Designing a Minibinder Against a YqeY-like Protein

How does a small protein grip a surface where positive, negative and nonpolar side chains lie close together? The mostly helical site on this YqeY-like protein from Leptospiraceae mixes arginines and acidic residues with leucines, tyrosines and a methionine, so a group that suits one neighbor may be unwelcome to the next. All structures and binding outcomes here come from computation, not measurement.

The target sequence is: MSLQRRINDDLKEAMKAKKEPHLSTLRLLKSDIQYELTKTGAKELADDQVVSVIKKAYARRLDAIQMYQKAGRNDLLAQEEGEASVLKEYLPPELPESEIIATIDQIFAELQPTAKDIGKVMGRVMAAFKGKSIDGTKVSAIVKSRLS

The starting binder, 75 residues long, is: SAEEVAKRLFERAKKDGSPGEGFRIFRDYAAFLGSPAEKLAVLREYRQTVAERYDDPDVRELFDYMERRILEAAR

The predicted pose of the binder on its target:
């Protein structure tokens, strides 16, 4: 069963149960999937395209969480946190930090890079994680710390 | 202010944002509006603004849903 079909089915169940935060979250997600279909002329998104839509929606909610924490709006904070949790259920699990570190250390052992090589190193590292769910900010931070 | 930032983000989302992004930011901006009448006015203007870009049953349902939620909160 495709991820898009799973999301549509889950929305139908949330509508029947009047289940929040799933209902509000999945309504918005379905609208964004339809928007992508309209832009591309496609009839259905591949699973990796659906994951991209979900990752963008998830990241926006994490940004909102930080903003509402600073503003002291705990009502909006709780709403964004609940919806972020629903979206995360559809994302592949991120690689653990230990696996990220191990891969970076192996590349460093092979290349023995200096600070001038940061672009080359990042290119090699990102290629090693192609198709995997990773925190790119964490990867970049680890690489930069190893080169300092 | 937080309200001014939310309003600016909403105006940008109305102009070129996706439906999910626009409606989410509307929801955030509406939280700063003091009355259901203000929320409805903003929602209805948003709906008119995006009408030609978003001719989709799911977007129509989303607008209908939010209007019902605002009216229910007003009772």
């Amino acid at each position: 069963m495709s991820l898009q079909r799973r999301i549509n089915d889950d929305l139908k169940e949330a509508m029947k149960a009047k289940k929040e935060p799933h209902l509000s979250t999945l309504r918005l997600l379905k609208s964004d999937i339809q928007y992508e279909l309209t832009k591309t002329g496609a009839k259905e998104l591949a699973d990796d395209q659906v994951v991209s839509v979900i990752k963008k929606a998830y990241a926006r909610r994490l940004d909102a969480i930080q903003m509402y924490q600073k503003a002291g709006r705990n009502d909006l904070l709780a709403q964004e946190e609940g919806e972020a949790s629903v979206l995360k259920e559809y994302l592949p699990p991120e690689l653990p930090e230990s696996e990220i570190i191990a891969t970076i250390d192996q590349i460093f052992a092979e290349l023995q890079p200096t600070a001038k090589d940061i672009g080359k190193v990042m290119g090699r590292v990102m290629a090693a994680f192609k198709g995997k769910s990773i925190d790119g900010t964490k990867v970049s931070a680890i690489v930069k710390s190893r080169l300092s | 202010s937080a309200e001014e930032v939310a309003k600016r983000l909403f105006e940008r989302a109305k102009k070129d944002g996706s439906p999910g992004e626009g409606f989410r930011i509307f929801r955030d901006y509406a939280a700063f509006l003091g009355s259901p009448a203000e929320k409805l006015a903003v929602l209805r203007e948003y709906r008119q603004t995006v009408a030609e870009r978003y001719d989709d049953p799911d977007v129509r349902e989303l607008f209908d849903y939010m209007e019902r939620r605002i009216l229910e909160a007003a009772r």

Each variant is compared with the parent sequence, meaning the best design so far. Target residues are always identified as such, and all others belong to the binder.

Y65, in helix 4, rests against target R27. Does Y65->W improve predicted binding, or is it a liability? Neither; it's about neutral, and the parent sequence stays. Tryptophan reaches target S24 as well as target R27, but the extra surface apparently adds little.

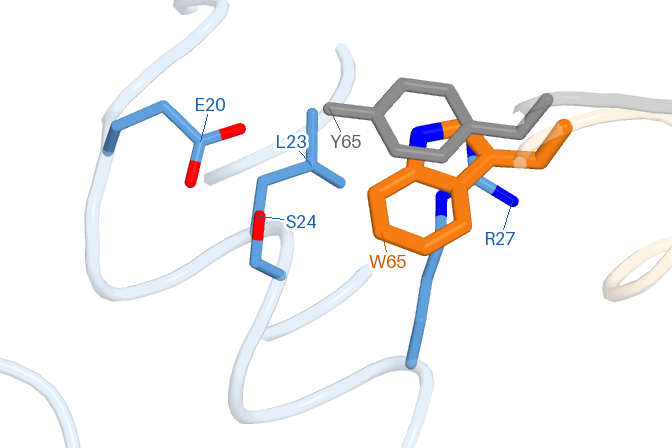
Y65->W is shown near target E20, L23, S24 and R27, with the old side chain gray, the new one orange and target residues blue. Each close-up shows one of several predicted models, with close polar atoms joined by dashes; the text counts only contacts that most of the models share.

In helix 2, R24 lies against target R60 and R61 and forms a salt bridge with target E80. D28 touches and hydrogen-bonds to target Y68, close to the like charge of target E80. How should a variant combining R24->Y and D28->Q with Y65->W, beside target R27, rank against the parent sequence? Above it in predicted binding, so all three mutations are carried forward.

Y24 fits against target L28, R60, R61 and E80, hydrogen-bonding to the last. Q28 meets target M67 and Y68, and W65 again adds target S24. Elsewhere, A2 reaches target M67, and G20 and E21 gain backbone hydrogen bonds to target S31 and D32, respectively. Relief of repulsion near target R61 and E80 is a plausible explanation, although neither helix 2 mutation is tested alone.

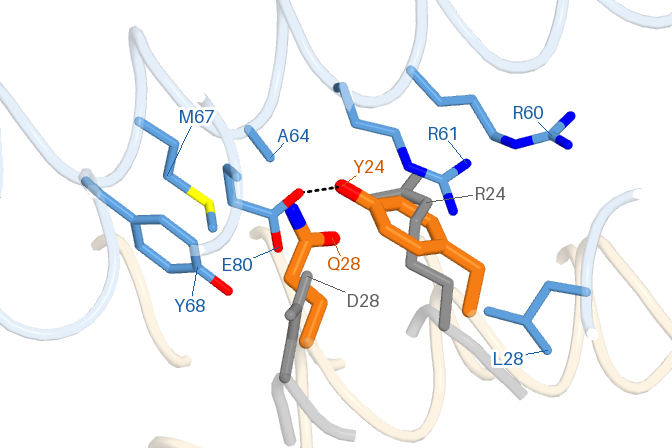
R24->Y and D28->Q are shown among target L28, R60, R61, M67, Y68 and E80.

E52, in helix 3, has no lasting contact with the target. Which label fits E52->Q: beneficial, detrimental or neutral? Neutral, by prediction, and it is not kept. Glutamine finds no partner either, so this charge probably lies too far away to matter.

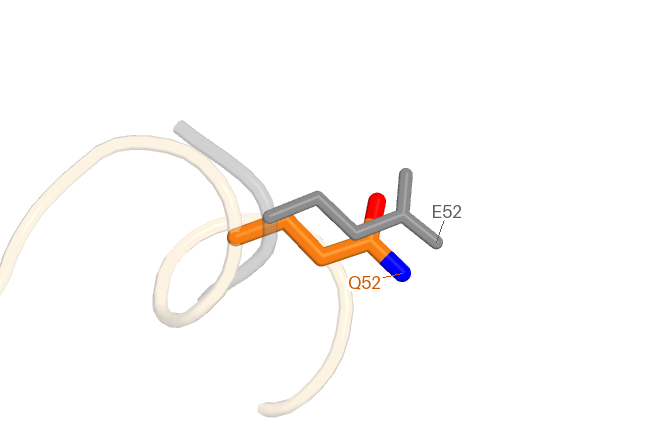
E52->Q is shown with no target residue near enough to draw.

Within helix 2, E21 touches target R60 and makes a backbone hydrogen bond to target D32, Y24 lies among target L28, R60, R61 and E80, and F32 covers target M67 and Y68. If E21->M, Y24->R and F32->P were the only differences, would predicted binding remain the same? No, it would fall sharply. The variant cannot be placed reliably on the target, so its contacts are unknown. Proline may disrupt the helix, and arginine may restore repulsion with target R61, but the three effects cannot be separated.

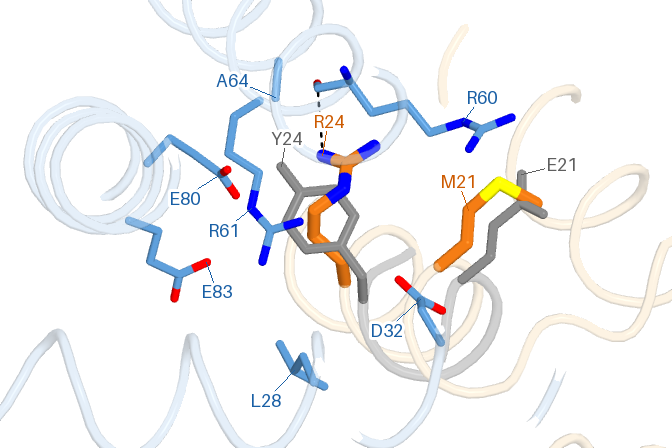
Y24->R and E21->M are shown with target L28, D32, R60, R61 and E80.

Does F32->V alone, replacing the ring against target M67 and Y68, help or hinder? It's a predicted liability. Valine makes no steady contact, and the loss spreads: A2 leaves target M67, and Q28 leaves target M67 and Y68. A short, beta-branched side chain probably lacks the reach to hold this cluster together, and it also suits a helix less well.

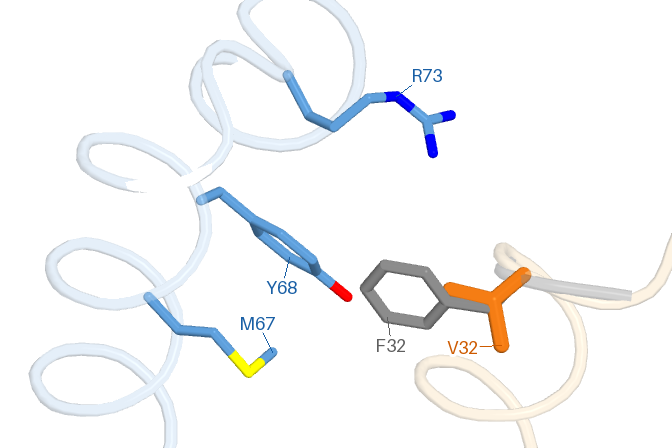
F32->V is shown near target M67, Y68 and R73.

Y54, in a loop, leans on target Y35. Where should Y54->I rank against the parent sequence? About level in predicted binding, so it is not adopted. Isoleucine still touches target Y35, suggesting that a ring is unnecessary here. F32 loses target M67 and R68 approaches the like charge of target R27, with no evident net cost.

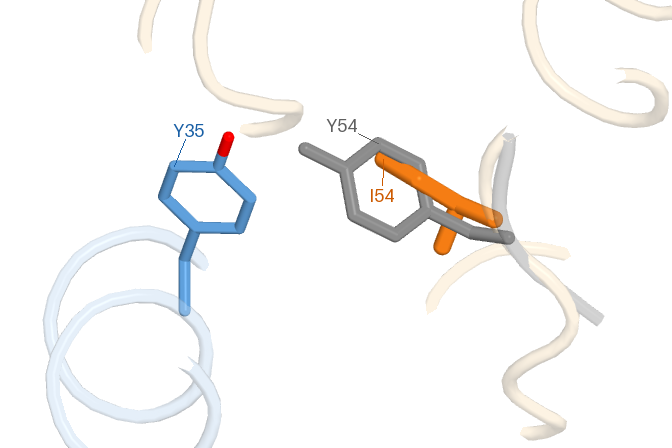
Y54->I is shown beside target Y35.

Y54->V puts a still smaller residue in place of that ring on target Y35. Is it beneficial, detrimental or neutral? Neutral in the prediction, and tyrosine stays. Valine has no persistent target contact, and R68 again nears target R27. The packing at position 54 therefore seems dispensable.

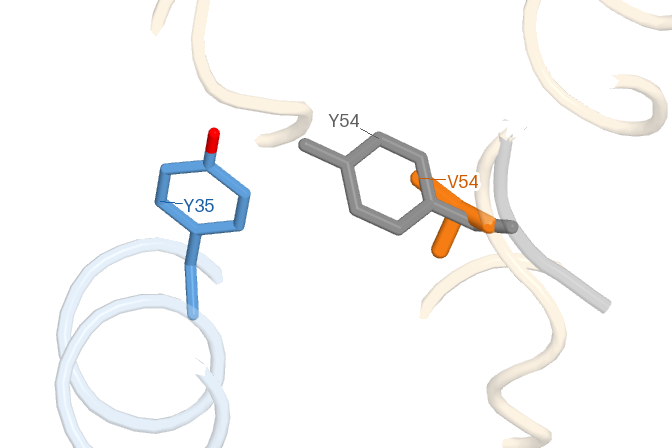
Y54->V is shown beside target Y35.

E21 lies against target R60 and has a backbone hydrogen bond to target D32. With E21->L as the only difference, would predicted binding remain the same? Yes, roughly, and the parent sequence stands. Leucine preserves both contacts, though Q28 slips off target Y68. Neither a backbone bond nor simple packing requires a carboxylate, which may explain the tolerance.

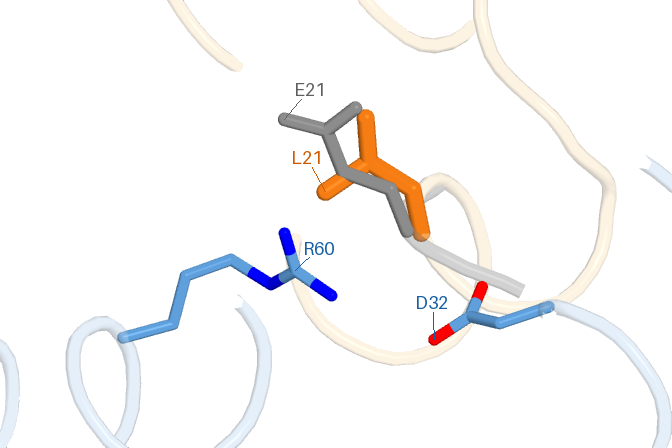
E21->L is shown with target D32 and R60.

Y24 hydrogen-bonds to target E80, Q28 touches target M67 and Y68, and W65 covers target S24 and R27. Do Y24->K, Q28->E and W65->R together improve predicted binding, or are they a liability? They're a liability.

K24 forms a salt bridge with target E80, and E28 forms one with target R60 while touching target A64 and M67. However, K24 sits near target R61 and R65 near target R27, both pairings of like charges. Binder R27 also loses its bridge to target E80, G20 its bond to target S31, and F32 its contact with target Y68. The new ion pairs apparently fail to repay the repulsion and lost aromatic packing.

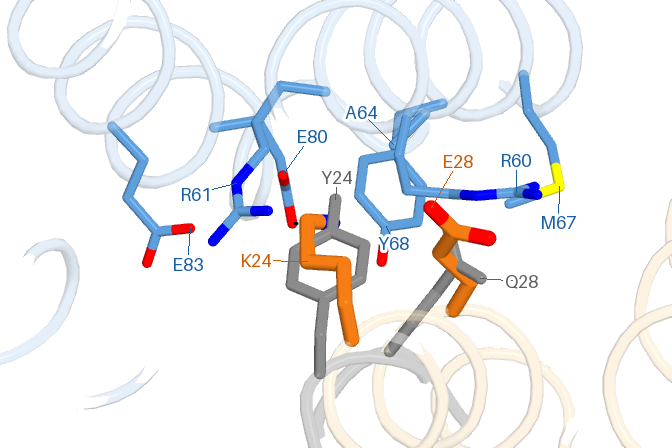
Y24->K and Q28->E are shown among target R60, R61, A64, M67, Y68 and E80.

A2, in helix 1, touches target M67, while Q28 meets target M67 and Y68 and Y54 meets target Y35. How should the variant with A2->I, Q28->A and Y54->A rank? Below the parent sequence in predicted binding. I2 spreads over target M67, K70 and A71, but A28 only grazes its partners, A54 has none, and F32 loses target M67. Since valine at 54 gives up its contact harmlessly, suspicion leans toward the shortened residue 28, though the other mutations are not cleared.

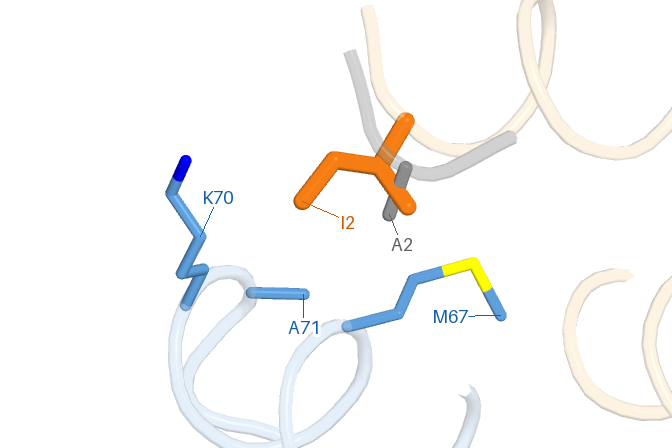
A2->I is shown near target M67, K70 and A71.

The loop residue S18 hydrogen-bonds to target D32 and touches target Y35. Q28 lies on target M67 and Y68, and W65 on target S24 and R27. Which label fits S18->G, Q28->D and W65->Y together: beneficial, detrimental or neutral? Strongly detrimental, by prediction. No dependable bound arrangement emerges, so contacts cannot explain the result. Returning an acid to the neighborhood of target E80 may contribute, but no single mutation can be blamed.

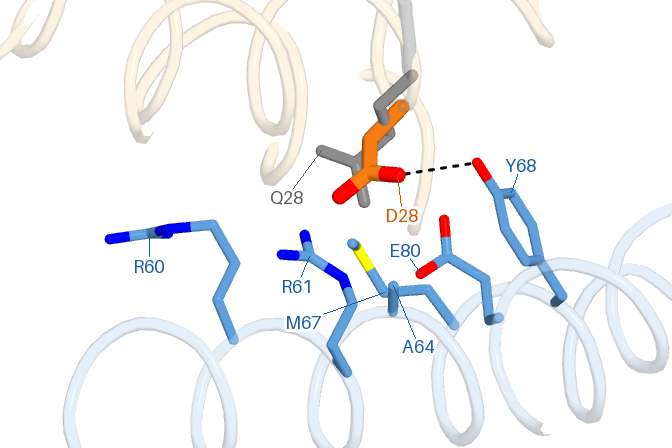
Q28->D is shown among target R60, R61, M67, Y68 and E80.

Now Y24->F removes the hydroxyl from the tyrosine bonded to target E80, while Q28->D and W65->Y again alter the residues on target M67 and Y68 and on target S24 and R27. Would predicted binding remain the same? No, it would decrease.

F24 nestles against target R60, R61, A64 and E80 without the hydrogen bond. D28 bonds to target Y68 but sits near the negative target E80, and Y65 keeps only target R27. The backbone bonds of G20 and E21 disappear, as does the contact of F32 with target M67. Lost hydrogen bonds and renewed repulsion could both be responsible.

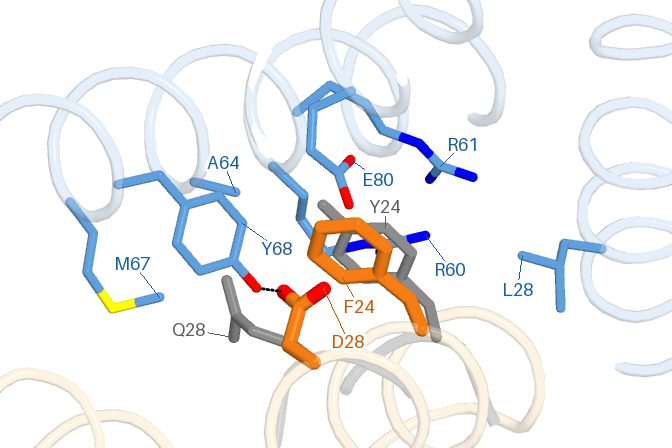
Y24->F and Q28->D are shown with target R60, R61, A64, Y68 and E80.

Binder R27, in helix 2, forms salt bridges with target E80 and E83 but lies near the positive target R61. Is R27->Y an improvement or a liability? It's a severe predicted liability, and the model finds no trustworthy placement for the variant. The two salt bridges probably anchor the helix and outweigh the nearby repulsion, though the ring might also fit poorly.

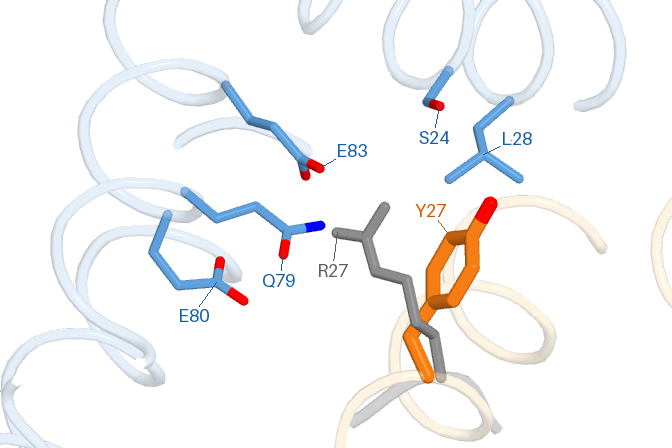
Binder R27->Y is shown near target S24, L28, Q79, E80 and E83.

I25, also in helix 2, makes no sustained contact with the target. How should I25->Y rank against the parent sequence? Far above it in predicted binding, and the mutation is carried forward.

Y25 reaches target R60, and V5 gains contact with target M67. Meanwhile E21 loses its backbone bond, F32 leaves target M67, Y54 leaves target Y35, and R68 nears target R27. Aromatic rings pair well with the flat, charged end of arginine, so a second tyrosine against target R60 plausibly outweighs those losses.

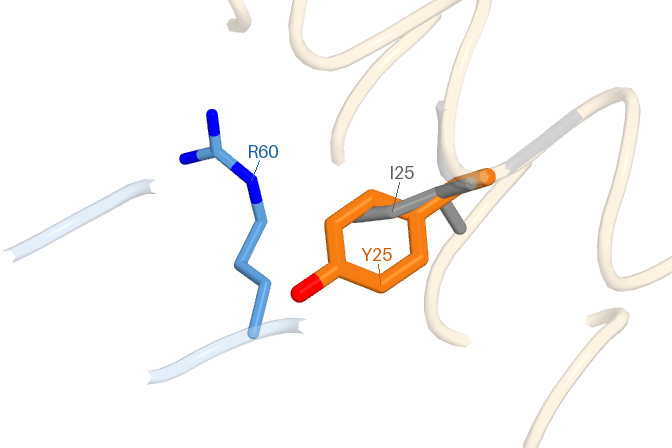
I25->Y is shown beside target R60.

In this new parent sequence, S18 still bonds to target D32 and touches target Y35. Is S18->G alone beneficial, detrimental or neutral? Beneficial, by prediction, and it is kept. Glycine only brushes target Y35, but E21 recovers its backbone bond to target D32. Glycine's conformational freedom may let the start of helix 2 settle more comfortably. Its earlier appearance, with two other mutations and a different parent sequence, is thus a poor guide to its own effect.

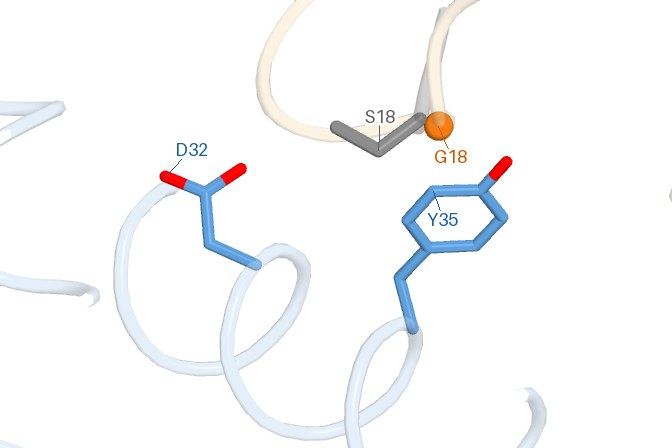
S18->G is shown with target D32 and Y35.

R69, in helix 4, forms a salt bridge with target E20. If R69->M were the only difference, would predicted binding remain the same? Yes, approximately, so arginine stays. Methionine has no stable partner, while W65 picks up target L28. This bridge to a target loop may be worth little, or the added packing may offset its loss.

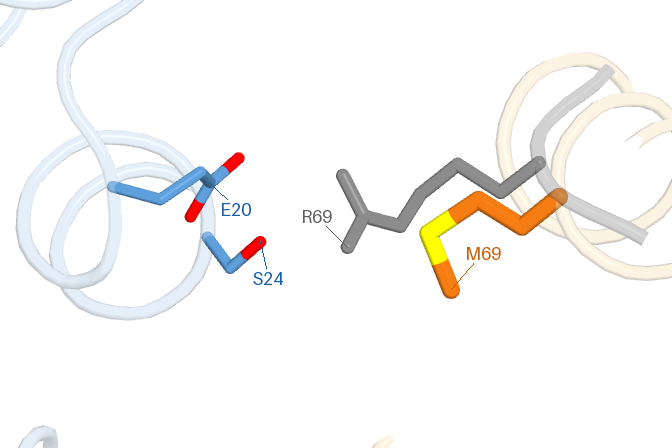
R69->M is shown near target E20 and S24.

F32 now rests on target Y68 alone. Does F32->M improve predicted binding, or is it a liability? Neither, and phenylalanine is retained. Methionine maintains the contact with target Y68. Set beside the valine result, this suggests that nonpolar reach matters more here than aromaticity.

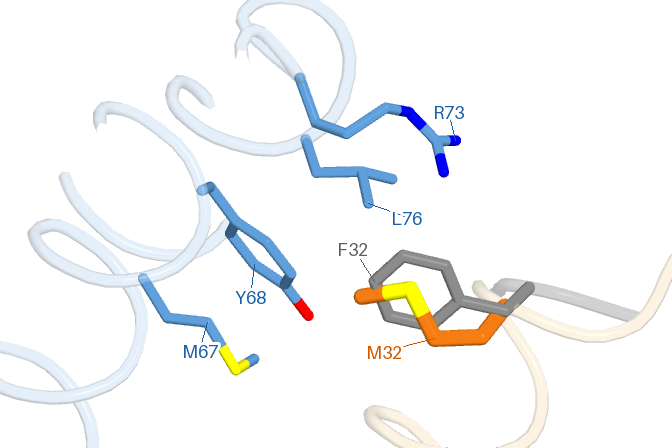
F32->M is shown with target M67, Y68, R73 and L76.

Y24 now lies against target R60, R61 and E80, hydrogen-bonding to target E80 and the backbone of target R60. A31, in helix 2, touches target L76, and W65 covers target S24 and R27. Where should the variant with Y24->Q, A31->W and W65->Y rank? Far below the parent sequence in predicted binding.

Q24 hydrogen-bonds to target R60 and R61 but loses target E80. W31 spreads across target R73, D75 and L76, and Y65 keeps only target R27. The backbone bond of G20 shifts from target S31 to target D32, E21 loses its own, and A2 leaves target M67, although P19 gains target S31 and Q28 gains target Y68. Removing one ring and adding another farther along may displace helix 2, but the mutations' shares are unresolved.

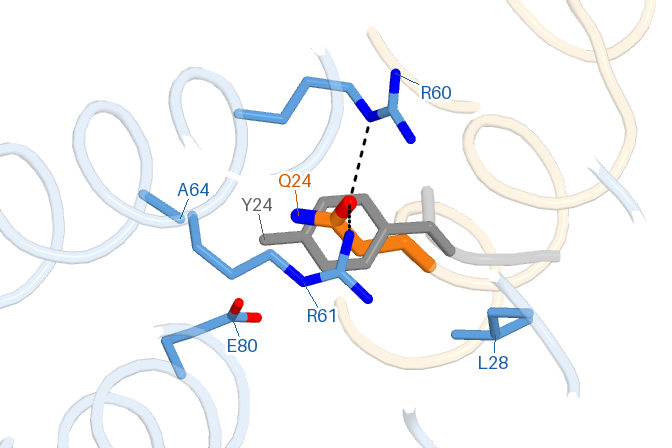
Y24->Q is shown among target L28, R60, R61, A64 and E80.

The best design overall carries S18->G, R24->Y, I25->Y, D28->Q and Y65->W. It is predicted to bind far better than the start, through a confidently modelled interface.

Its sequence is: SAEEVAKRLFERAKKDGGPGEGFYYFRQYAAFLGSPAEKLAVLREYRQTVAERYDDPDVRELFDWMERRILEAAR

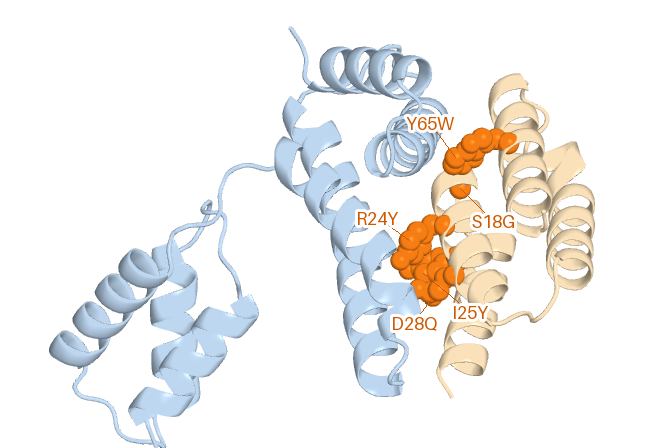
The final complex is shown with the target pale blue, the binder pale orange and the side chains that differ from the start as orange spheres.

The predictions favor an interface carried by helix 2, with tyrosine at 25 against target R60, arginine at 27 bridging target E80 and E83, and a long nonpolar residue at 32, phenylalanine or methionine, reaching target Y68. Glycine at 18 is favored just before the backbone bonds to target S31 and D32. Tyrosine at 24, which combines packing with hydrogen bonding, and uncharged glutamine at 28 are also preferred, though that evidence comes only from combined mutations. Positions 21, 52, 54, 65 and 69 tolerate the single substitutions tried.

The predictions argue against replacing binder R27 with tyrosine or shortening residue 32 to valine. Less certainly, they also disfavor charges at 24 and 28, alanine at 28, arginine at 65, a bulky residue at 31 and proline at 32.